The target is an expansin-like EG45 domain-containing protein from the fungal class Leotiomycetes, and the sequence shown may be only one domain of it. Expansins are best known as proteins that loosen plant cell walls. The binder is a nanobody of 122 residues, a single antibody domain that reaches its target mainly through three loops, CDR1, CDR2 and CDR3. Residues are numbered sequentially along each chain as shown.

Target sequence: MHLSTTLSFAAATLPLAYGAILAERATSARATWYGGTNAGACSFNGYTRPSGVYGAALGLNLYGKAAQCGACVSITNGSGKKIIAMVVDECPSGCAGKTFDLFPDGFAALANPSAGEIDISWDYVTCPVTGPFKLRTKSGSSQHWFAIQVYNANQAITKVEISADGSSWTSASRETYNYWLLPSGTNGATTVQVRVTAKSGKSIVTKNVSVAEGSTATAESNF

Starting binder sequence: QVQLQESGGGLVQPGGSLTLSCAASGYTFEDLLIGWFRQAPGKENEGVAAIAVGYGITTYADSVKGRFTISRDNAKDTVYLRMNSLKPEDTAIYYCASIRSGLLKRRNAEYWGQGTQVTVSS

Computed backbone of the complex, before any changes:
């Protein structure tokens, strides 16, 4: 008979308050820079980041399936200078692990660009966006194939659910290009309700969202 | 696809100056990160300088700092490399390239021009 799977090291795996305290500590990493645009892997083309928020690509192991698209990070260099950046892109090579690839102006705020690569520490922070988050449908979206993006959110988004009637909800699948899909469409509905859940666990429903391509909707608030 | 064309190479005496041009087309100029690389006979290709065109942010190899200046003219979709205080060791074929990283490494270059020869000799 097998023992229940893993050897538990009672002292090491789930420390009570110490785990929470250590989780507040900033993570050490490397940062480089590149010629990025908002038309990166997160598909934020046409979106203007909040004033004072730089652009960044996130390393492959942290990017996941667009999971951190739109999240903000605080990045601190070795002399204590700080910037805030938003994840808008994926760094497919050179950034393995926890490395950021910053837009040129964000890197220049932390170091001489000729350094090329620097040591940093970083942590997730609430994005300093103003106003509510917004929704937009992808080119080709319709009642037969539905695709929607959340943008201007102050936190990373963990779930998007779609309902025609406000009571029956279907989870959309997030694509690596940061749209949430119902590949079989909306079962004939031409408008839907969209429930967006942020990393904090808070959910906000936006009603009367058109399923047609090129549509936009504005939520009541942010998280 | 970006297309790049170098010009301005030539023969120059030690201590002299020369300005290279890199005309870009086929892509939004302001979105480019353009680098200059050089290949001397018997030596590895080396990064010289780069510019993030839309930002005006520049980087230089240590061997050229203080002597070379990279710049751009957005009206002409052209990047320049002004080379002053030229030395015989600056003799090389100079290439402009679109690059995907501010690290001046050959592996970060995606599209290359055809190159222009710079010769520094008496």

The site on the target joins several short segments. W33 lies in a strand and leads into a loop with Y34 and, further on, T37. P104 and D105 belong to one helix, P113 and S114 to another, and G116 and E117 follow in a loop. The surface is therefore a mixture of aromatic rings, prolines, small polar groups and some acidic charge.

In the starting design, L33 in CDR1 rests against target W33 and Y34, while D31 lies against T37. CDR2 covers the prolines: A52 and Y55 meet P104, I57 reaches P104, D105 and P113, and T59 contacts W33, P113 and S114, with a hydrogen bond to S114. The backbone of framework residue Y60 also hydrogen-bonds to S114. In CDR3, G102 pairs backbone to backbone with W33, and L103 sits against G116.

All the structures and rankings below come from computer prediction; none has been tested at the bench. Each candidate is compared with the baseline, the best design so far.

## Candidate 1: L33P

This single change in CDR1 ranks far worse than the starting design, which remains the baseline. In the baseline, L33 places a greasy side chain against the target's W33 and Y34. With proline there, the model no longer settles on a reliable placement, so no new contacts can be read. A likely reason is that proline is rigid and offers less hydrophobic surface than leucine to the two aromatic residues.

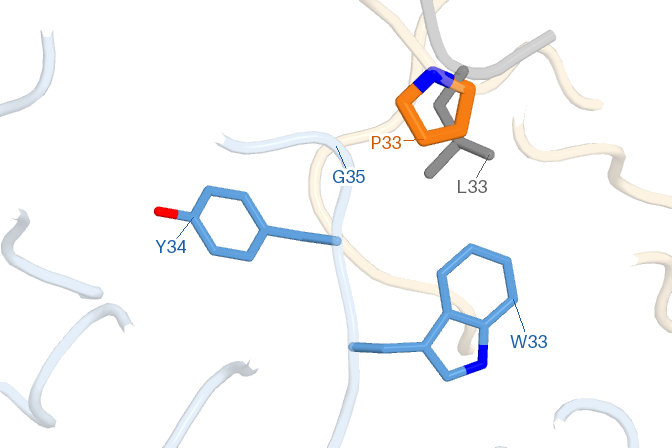
L33P in close-up, with the old side chain in gray, the new one in orange and target residues W33, Y34 and G35 in blue. Throughout, dashed lines are the polar contacts of just the one model drawn; the text counts only contacts that most of the models share.

## Candidate 2: R100W

Replacing R100 in CDR3 with tryptophan leaves the ranking about the same, and the baseline is kept. R100 makes only marginal contact with target Y34. W100 is much larger and aromatic, yet it adds no more than light touches to G94 and D101. The side chain probably lies too near the edge of the interface for its chemistry to matter much.

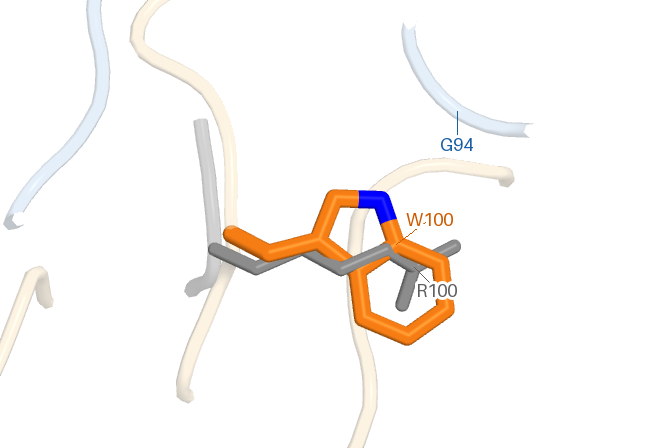
R100W in close-up, with target residue G94.

## Candidate 3: Y55F/T58S

Two CDR2 positions change together here, and the candidate is predicted to bind more tightly than the starting design. It becomes the new baseline. Y55 lies against target P104 and D105; F55 keeps both contacts and adds F103. T58 grazes P113 and S114, whereas S58 grazes only P113. Losing the tyrosine hydroxyl may suit this partly hydrophobic patch, but the two changes were not tried separately, so the gain belongs to the pair.

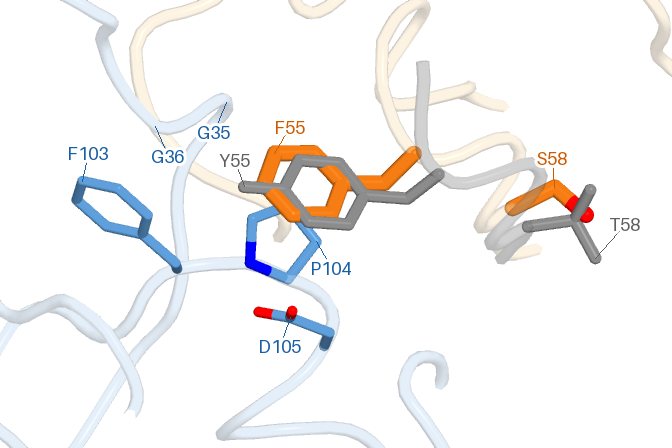
Y55F/T58S in close-up, with target residues G35, G36, F103, P104 and D105.

## Candidate 4: D31E/G102S/L103F

With one change in CDR1 and two in CDR3, this candidate is far inferior to the baseline by the score, and the baseline stands. The contacts do not explain the result. E31 makes the same light contacts with the target's G35 to N38 as D31 did. S102 keeps the backbone pairing with W33 and adds side-chain hydrogen bonds to W33 and to the backbone of G116. F103 moves from G116 to E117, where an aromatic ring gains no obvious partner. That may contribute, but nothing here separates the three changes.

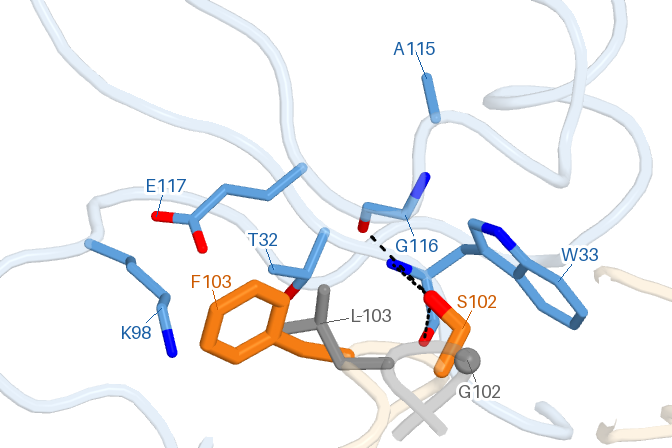
G102S/L103F in close-up, with target residues T32, W33, K98, A115, G116 and E117.

## Candidate 5: A52K/F55M/R100F

This combination alters two CDR2 residues and one in CDR3. It is predicted to bind much more weakly, so the baseline does not move. Before the changes, A52 fits against target P104, F55 covers F103, P104 and D105, and R100 sits at the margin near Y34, S93, G94 and D101. Afterwards the model gives no dependable placement. A long, charged lysine is a plausible problem where a small alanine met a proline, although the loss of the aromatic ring at 55 could matter as well.

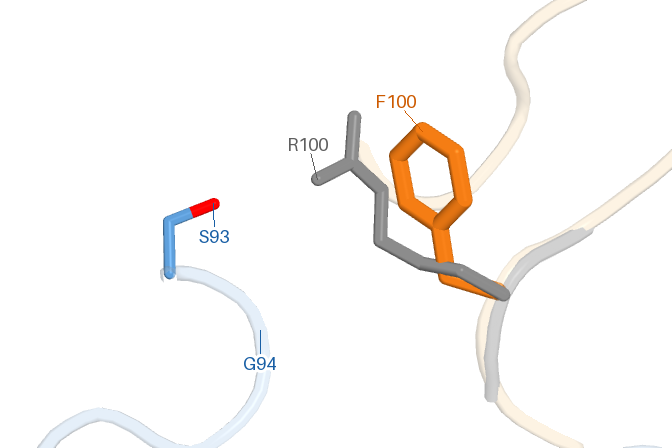
R100F in close-up, the variant laid onto the earlier design's pose, with target residues S93 and G94.

## Candidate 6: A52P/T59W/S101R

Two changes in CDR2 and one in CDR3 produce a candidate that ranks far worse, leaving the baseline in place. Again the predicted complex loses its definition. In the baseline, A52 touches target P104, T59 contacts W33, P113 and S114 and hydrogen-bonds to S114, and S101 lightly meets W33. All three replacements are larger than the residues they displace, so crowding is a reasonable suspicion, but the trial cannot say where it begins.

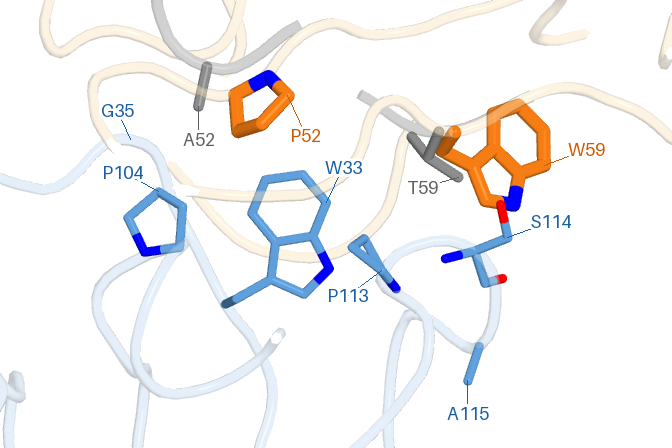
A52P/T59W in close-up, the variant laid onto the earlier design's pose, with target residues W33, G35, P104, P113, S114 and A115.

## Candidate 7: T59S

Trimming this CDR2 threonine to serine gives a candidate that ranks better, and it becomes the new baseline. The contacts alone would not have suggested it. T59 touches target W33, P113 and S114 and hydrogen-bonds to S114; S59 keeps P113 and S114 but loses both the contact with W33 and the hydrogen bond. Serine is smaller and still polar, which may ease the fit. Because this is a single change, the improvement can be assigned to it.

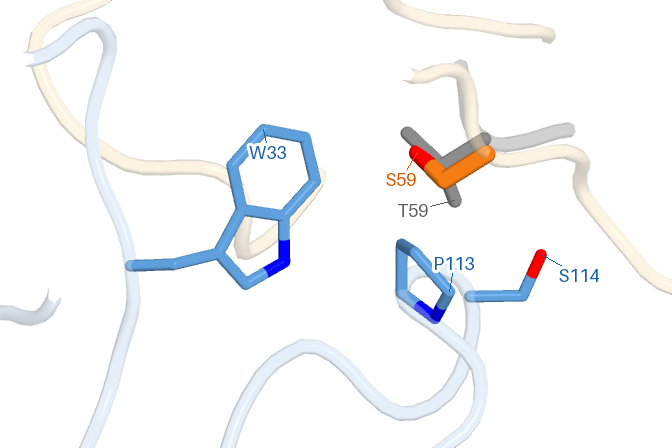
T59S in close-up, with target residues W33, P113 and S114.

## Candidate 8: R100H/L103D

Both changes lie in CDR3, and together they leave the ranking essentially level with the baseline, which is retained. H100 touches only target Y34, having given up the faint contacts of R100 with S93, G94 and D101. D103 still rests on G116, but its negative charge now lies near that of E117. Elsewhere, the side chain of the binder's R106 gains a hydrogen bond to the backbone of G94. That gain may offset the unfavorable pairing of like charges.

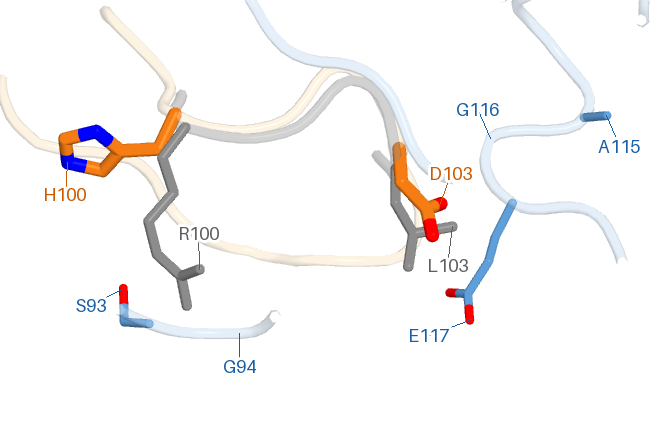
R100H/L103D in close-up, with target residues S93, G94, A115, G116 and E117.

## Candidate 9: F55H/S59M

Here two CDR2 residues change, and the candidate is predicted to bind far more weakly than the baseline, which is kept. H55 still meets target P104 and D105 but loses F103. M59 holds P113 and S114 and even regains W33. The extra contact evidently does not rescue the design. Histidine is more polar than phenylalanine and may suit the F103 and P104 surface less well, while methionine is bulkier than serine; the two effects cannot be told apart.

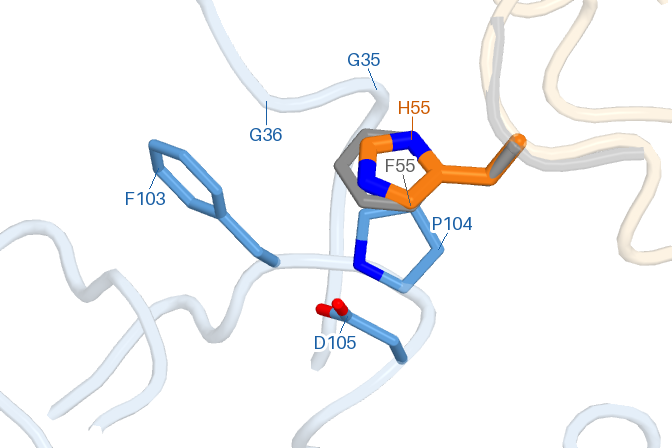
F55H in close-up, with target residues G35, G36, F103, P104 and D105.

## Candidate 10: L33A/S59T

One CDR1 change is joined by a return to threonine at CDR2 position 59. The result ranks far worse, and the baseline remains. A33 only brushes target Y34 and G35, where L33 had firm contact with W33, Y34 and G35. T59 now meets S114 alone, and the backbone hydrogen bond from Y60 to S114 disappears. New contacts from D31 to T37, including a hydrogen bond, and from A52 to W33 do not compensate. S59T by itself would simply restore the previous baseline, so the size of the drop suggests that the shorter side chain at 33 is costly.

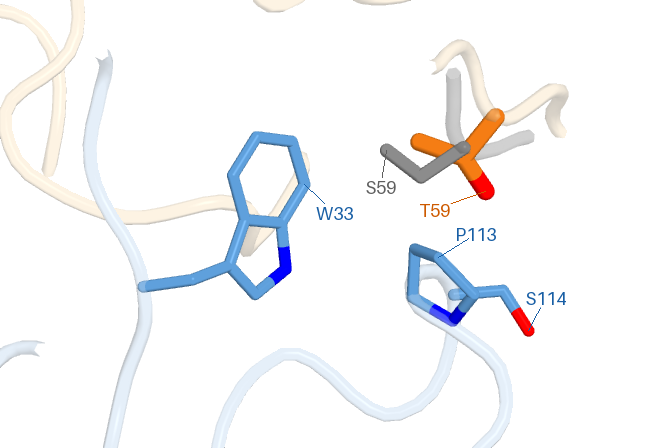
S59T in close-up, with target residues W33, P113 and S114.

## Candidate 11: L103D/N108T/E110D

These three CDR3 changes give a candidate that is superior by the score, and it becomes the new baseline. D103 keeps the contact with target G116, again with its charge near E117. T108 lightly touches G94, where N108 had no steady contact, and position 110 has none before or after. R106 now lies near K98, another pairing of like charges. The contacts therefore leave the gain unexplained, and it can be credited only to the three changes together.

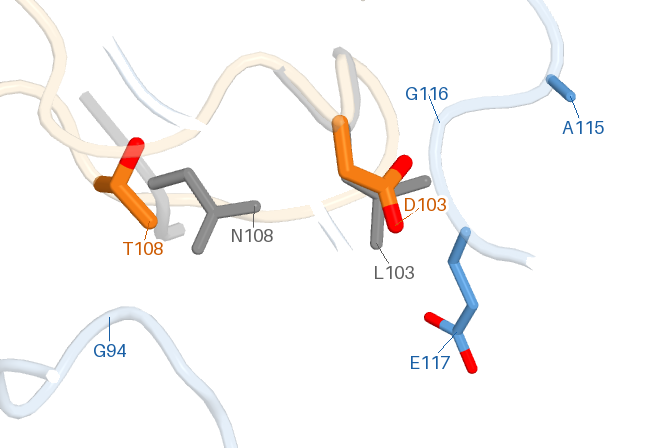
L103D/N108T in close-up, with target residues G94, A115, G116 and E117.

## Candidate 12: S101P/R106G

With both changes in CDR3, this candidate ranks far below the baseline, which stays as it was. S101 had only slight contact with target W33, and R106 lay near K98 with the same charge. Removing that charge might seem helpful, yet the predicted placement becomes unreliable. Proline stiffens a backbone and glycine loosens it, so either could disturb the loop; the pair does not show which one does.

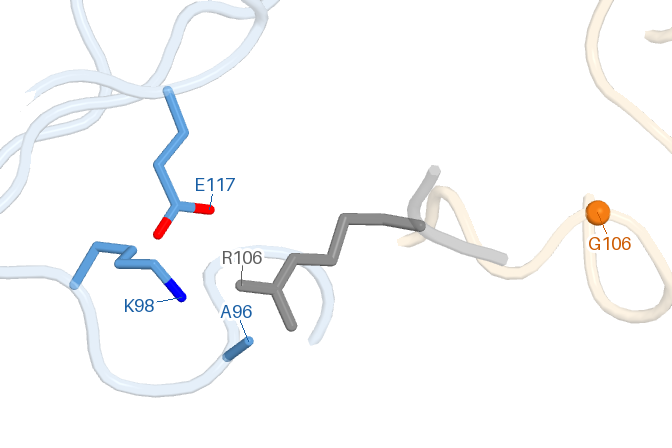
R106G in close-up, the variant laid onto the earlier design's pose, with target residues A96, K98 and E117.

## Candidate 13: L33S/S59T/K105L

Changes in CDR1, CDR2 and CDR3 combine in a candidate predicted to bind much more weakly, so the baseline holds. L33 had covered target W33, Y34 and G35, S59 had rested on P113 and S114, and K105 had only grazed A115. None of these contacts can be traced with confidence afterwards. Exchanging a greasy leucine for a small, polar serine beside two aromatic residues is a likely contributor, though not an isolated one.

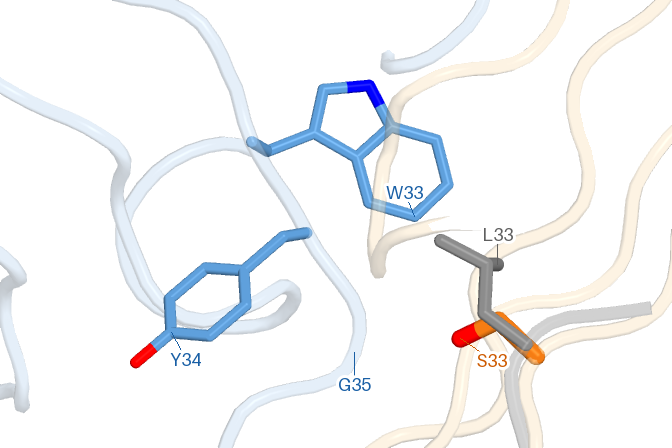
L33S in close-up, the variant laid onto the earlier design's pose, with target residues W33, Y34 and G35.

## Candidate 14: S101L

Putting leucine at this CDR3 position makes no clear difference to the ranking, and the baseline is unchanged. S101 lightly touches target W33; L101 spreads similarly light contact over T32, W33, Y34 and D101. More hydrophobic surface brings no visible benefit, probably because none of these contacts is close or extensive.

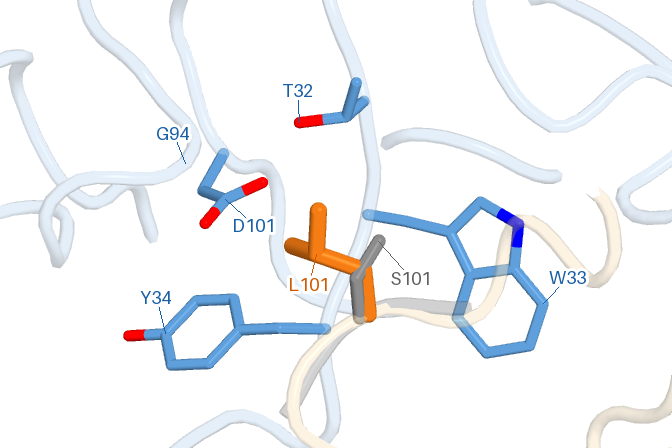
S101L in close-up, with target residues T32, W33, Y34, G94 and D101.

## Candidate 15: A52M/T108V

One change in CDR2 and one in CDR3 yield a candidate that ranks far worse than the baseline, which is retained. A52 had sat against target P104, and T108 had lightly met G94. With both replaced, the model finds no trustworthy arrangement. Methionine is much longer than alanine and may not fit beside P104, but the part played by T108V remains unknown.

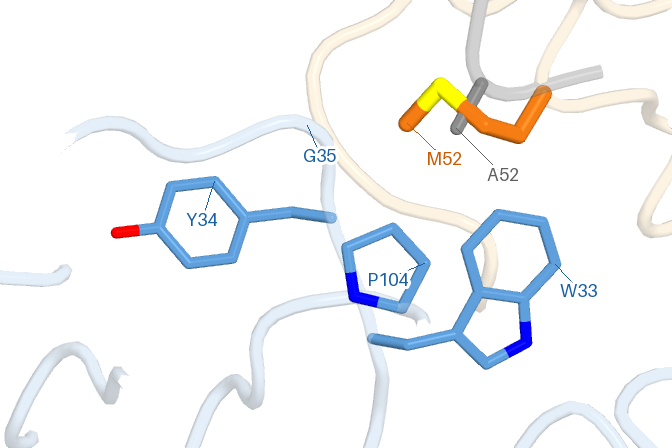
A52M in close-up, with target residues W33, Y34, G35 and P104.

## The final design

The best design overall is the one set by candidate 11. It carries Y55F, T58S, T59S, L103D, N108T and E110D, ranks far better than the starting design, and has a confidently predicted interface.

Final binder sequence: QVQLQESGGGLVQPGGSLTLSCAASGYTFEDLLIGWFRQAPGKENEGVAAIAVGFGISSYADSVKGRFTISRDNAKDTVYLRMNSLKPEDTAIYYCASIRSGDLKRRTADYWGQGTQVTVSS

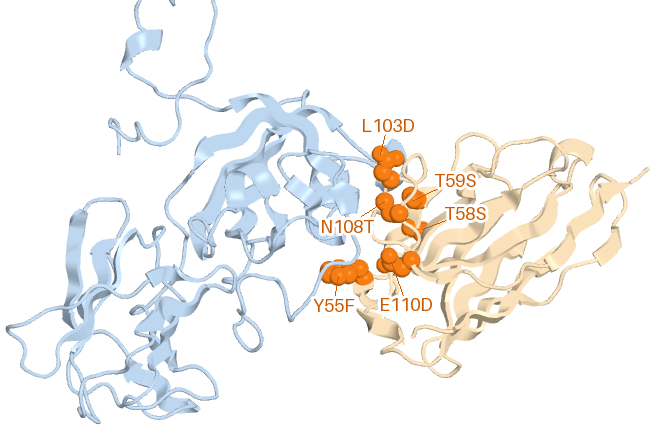
The whole final complex, with the target in pale blue, the binder in pale orange and the side chains that differ from the start as orange spheres.

## What this target wants from a binder

The predictions favor a greasy side chain of leucine's size at binder position 33, against target W33 and Y34. Proline alone fails there, and alanine and serine appear only in candidates that rank far worse. At 52, beside P104, they favor keeping the small alanine: lysine, proline and methionine all coincide with large losses, though always alongside other changes.

Position 55 appears to want an aromatic, largely hydrophobic side chain over F103, P104 and D105. Phenylalanine arrived in a successful pair, while methionine and histidine occur only in failed combinations. At 59, small and polar is the best-supported choice, since serine outranks threonine in a direct comparison. I57, which spans P104, D105 and P113, was never varied, and neither was Y60, whose backbone bonds to S114; both are sensible to keep.

In CDR3, the backbone pairing of G102 with W33 persists in the final design and is worth preserving, although it did not save the candidate carrying G102S. Aspartate at 103 is tolerated or better, depending on its companions, despite lying near E117. Positions 100 and 101 accept some variety, but tryptophan at 100 and leucine at 101 bring no gain on their own. What to avoid, on this evidence, is bulk or charge at 52, loss of leucine at 33, and proline placed in the contact loops. A longer list of contacts is also a poor guide by itself: T59S ranks better with fewer.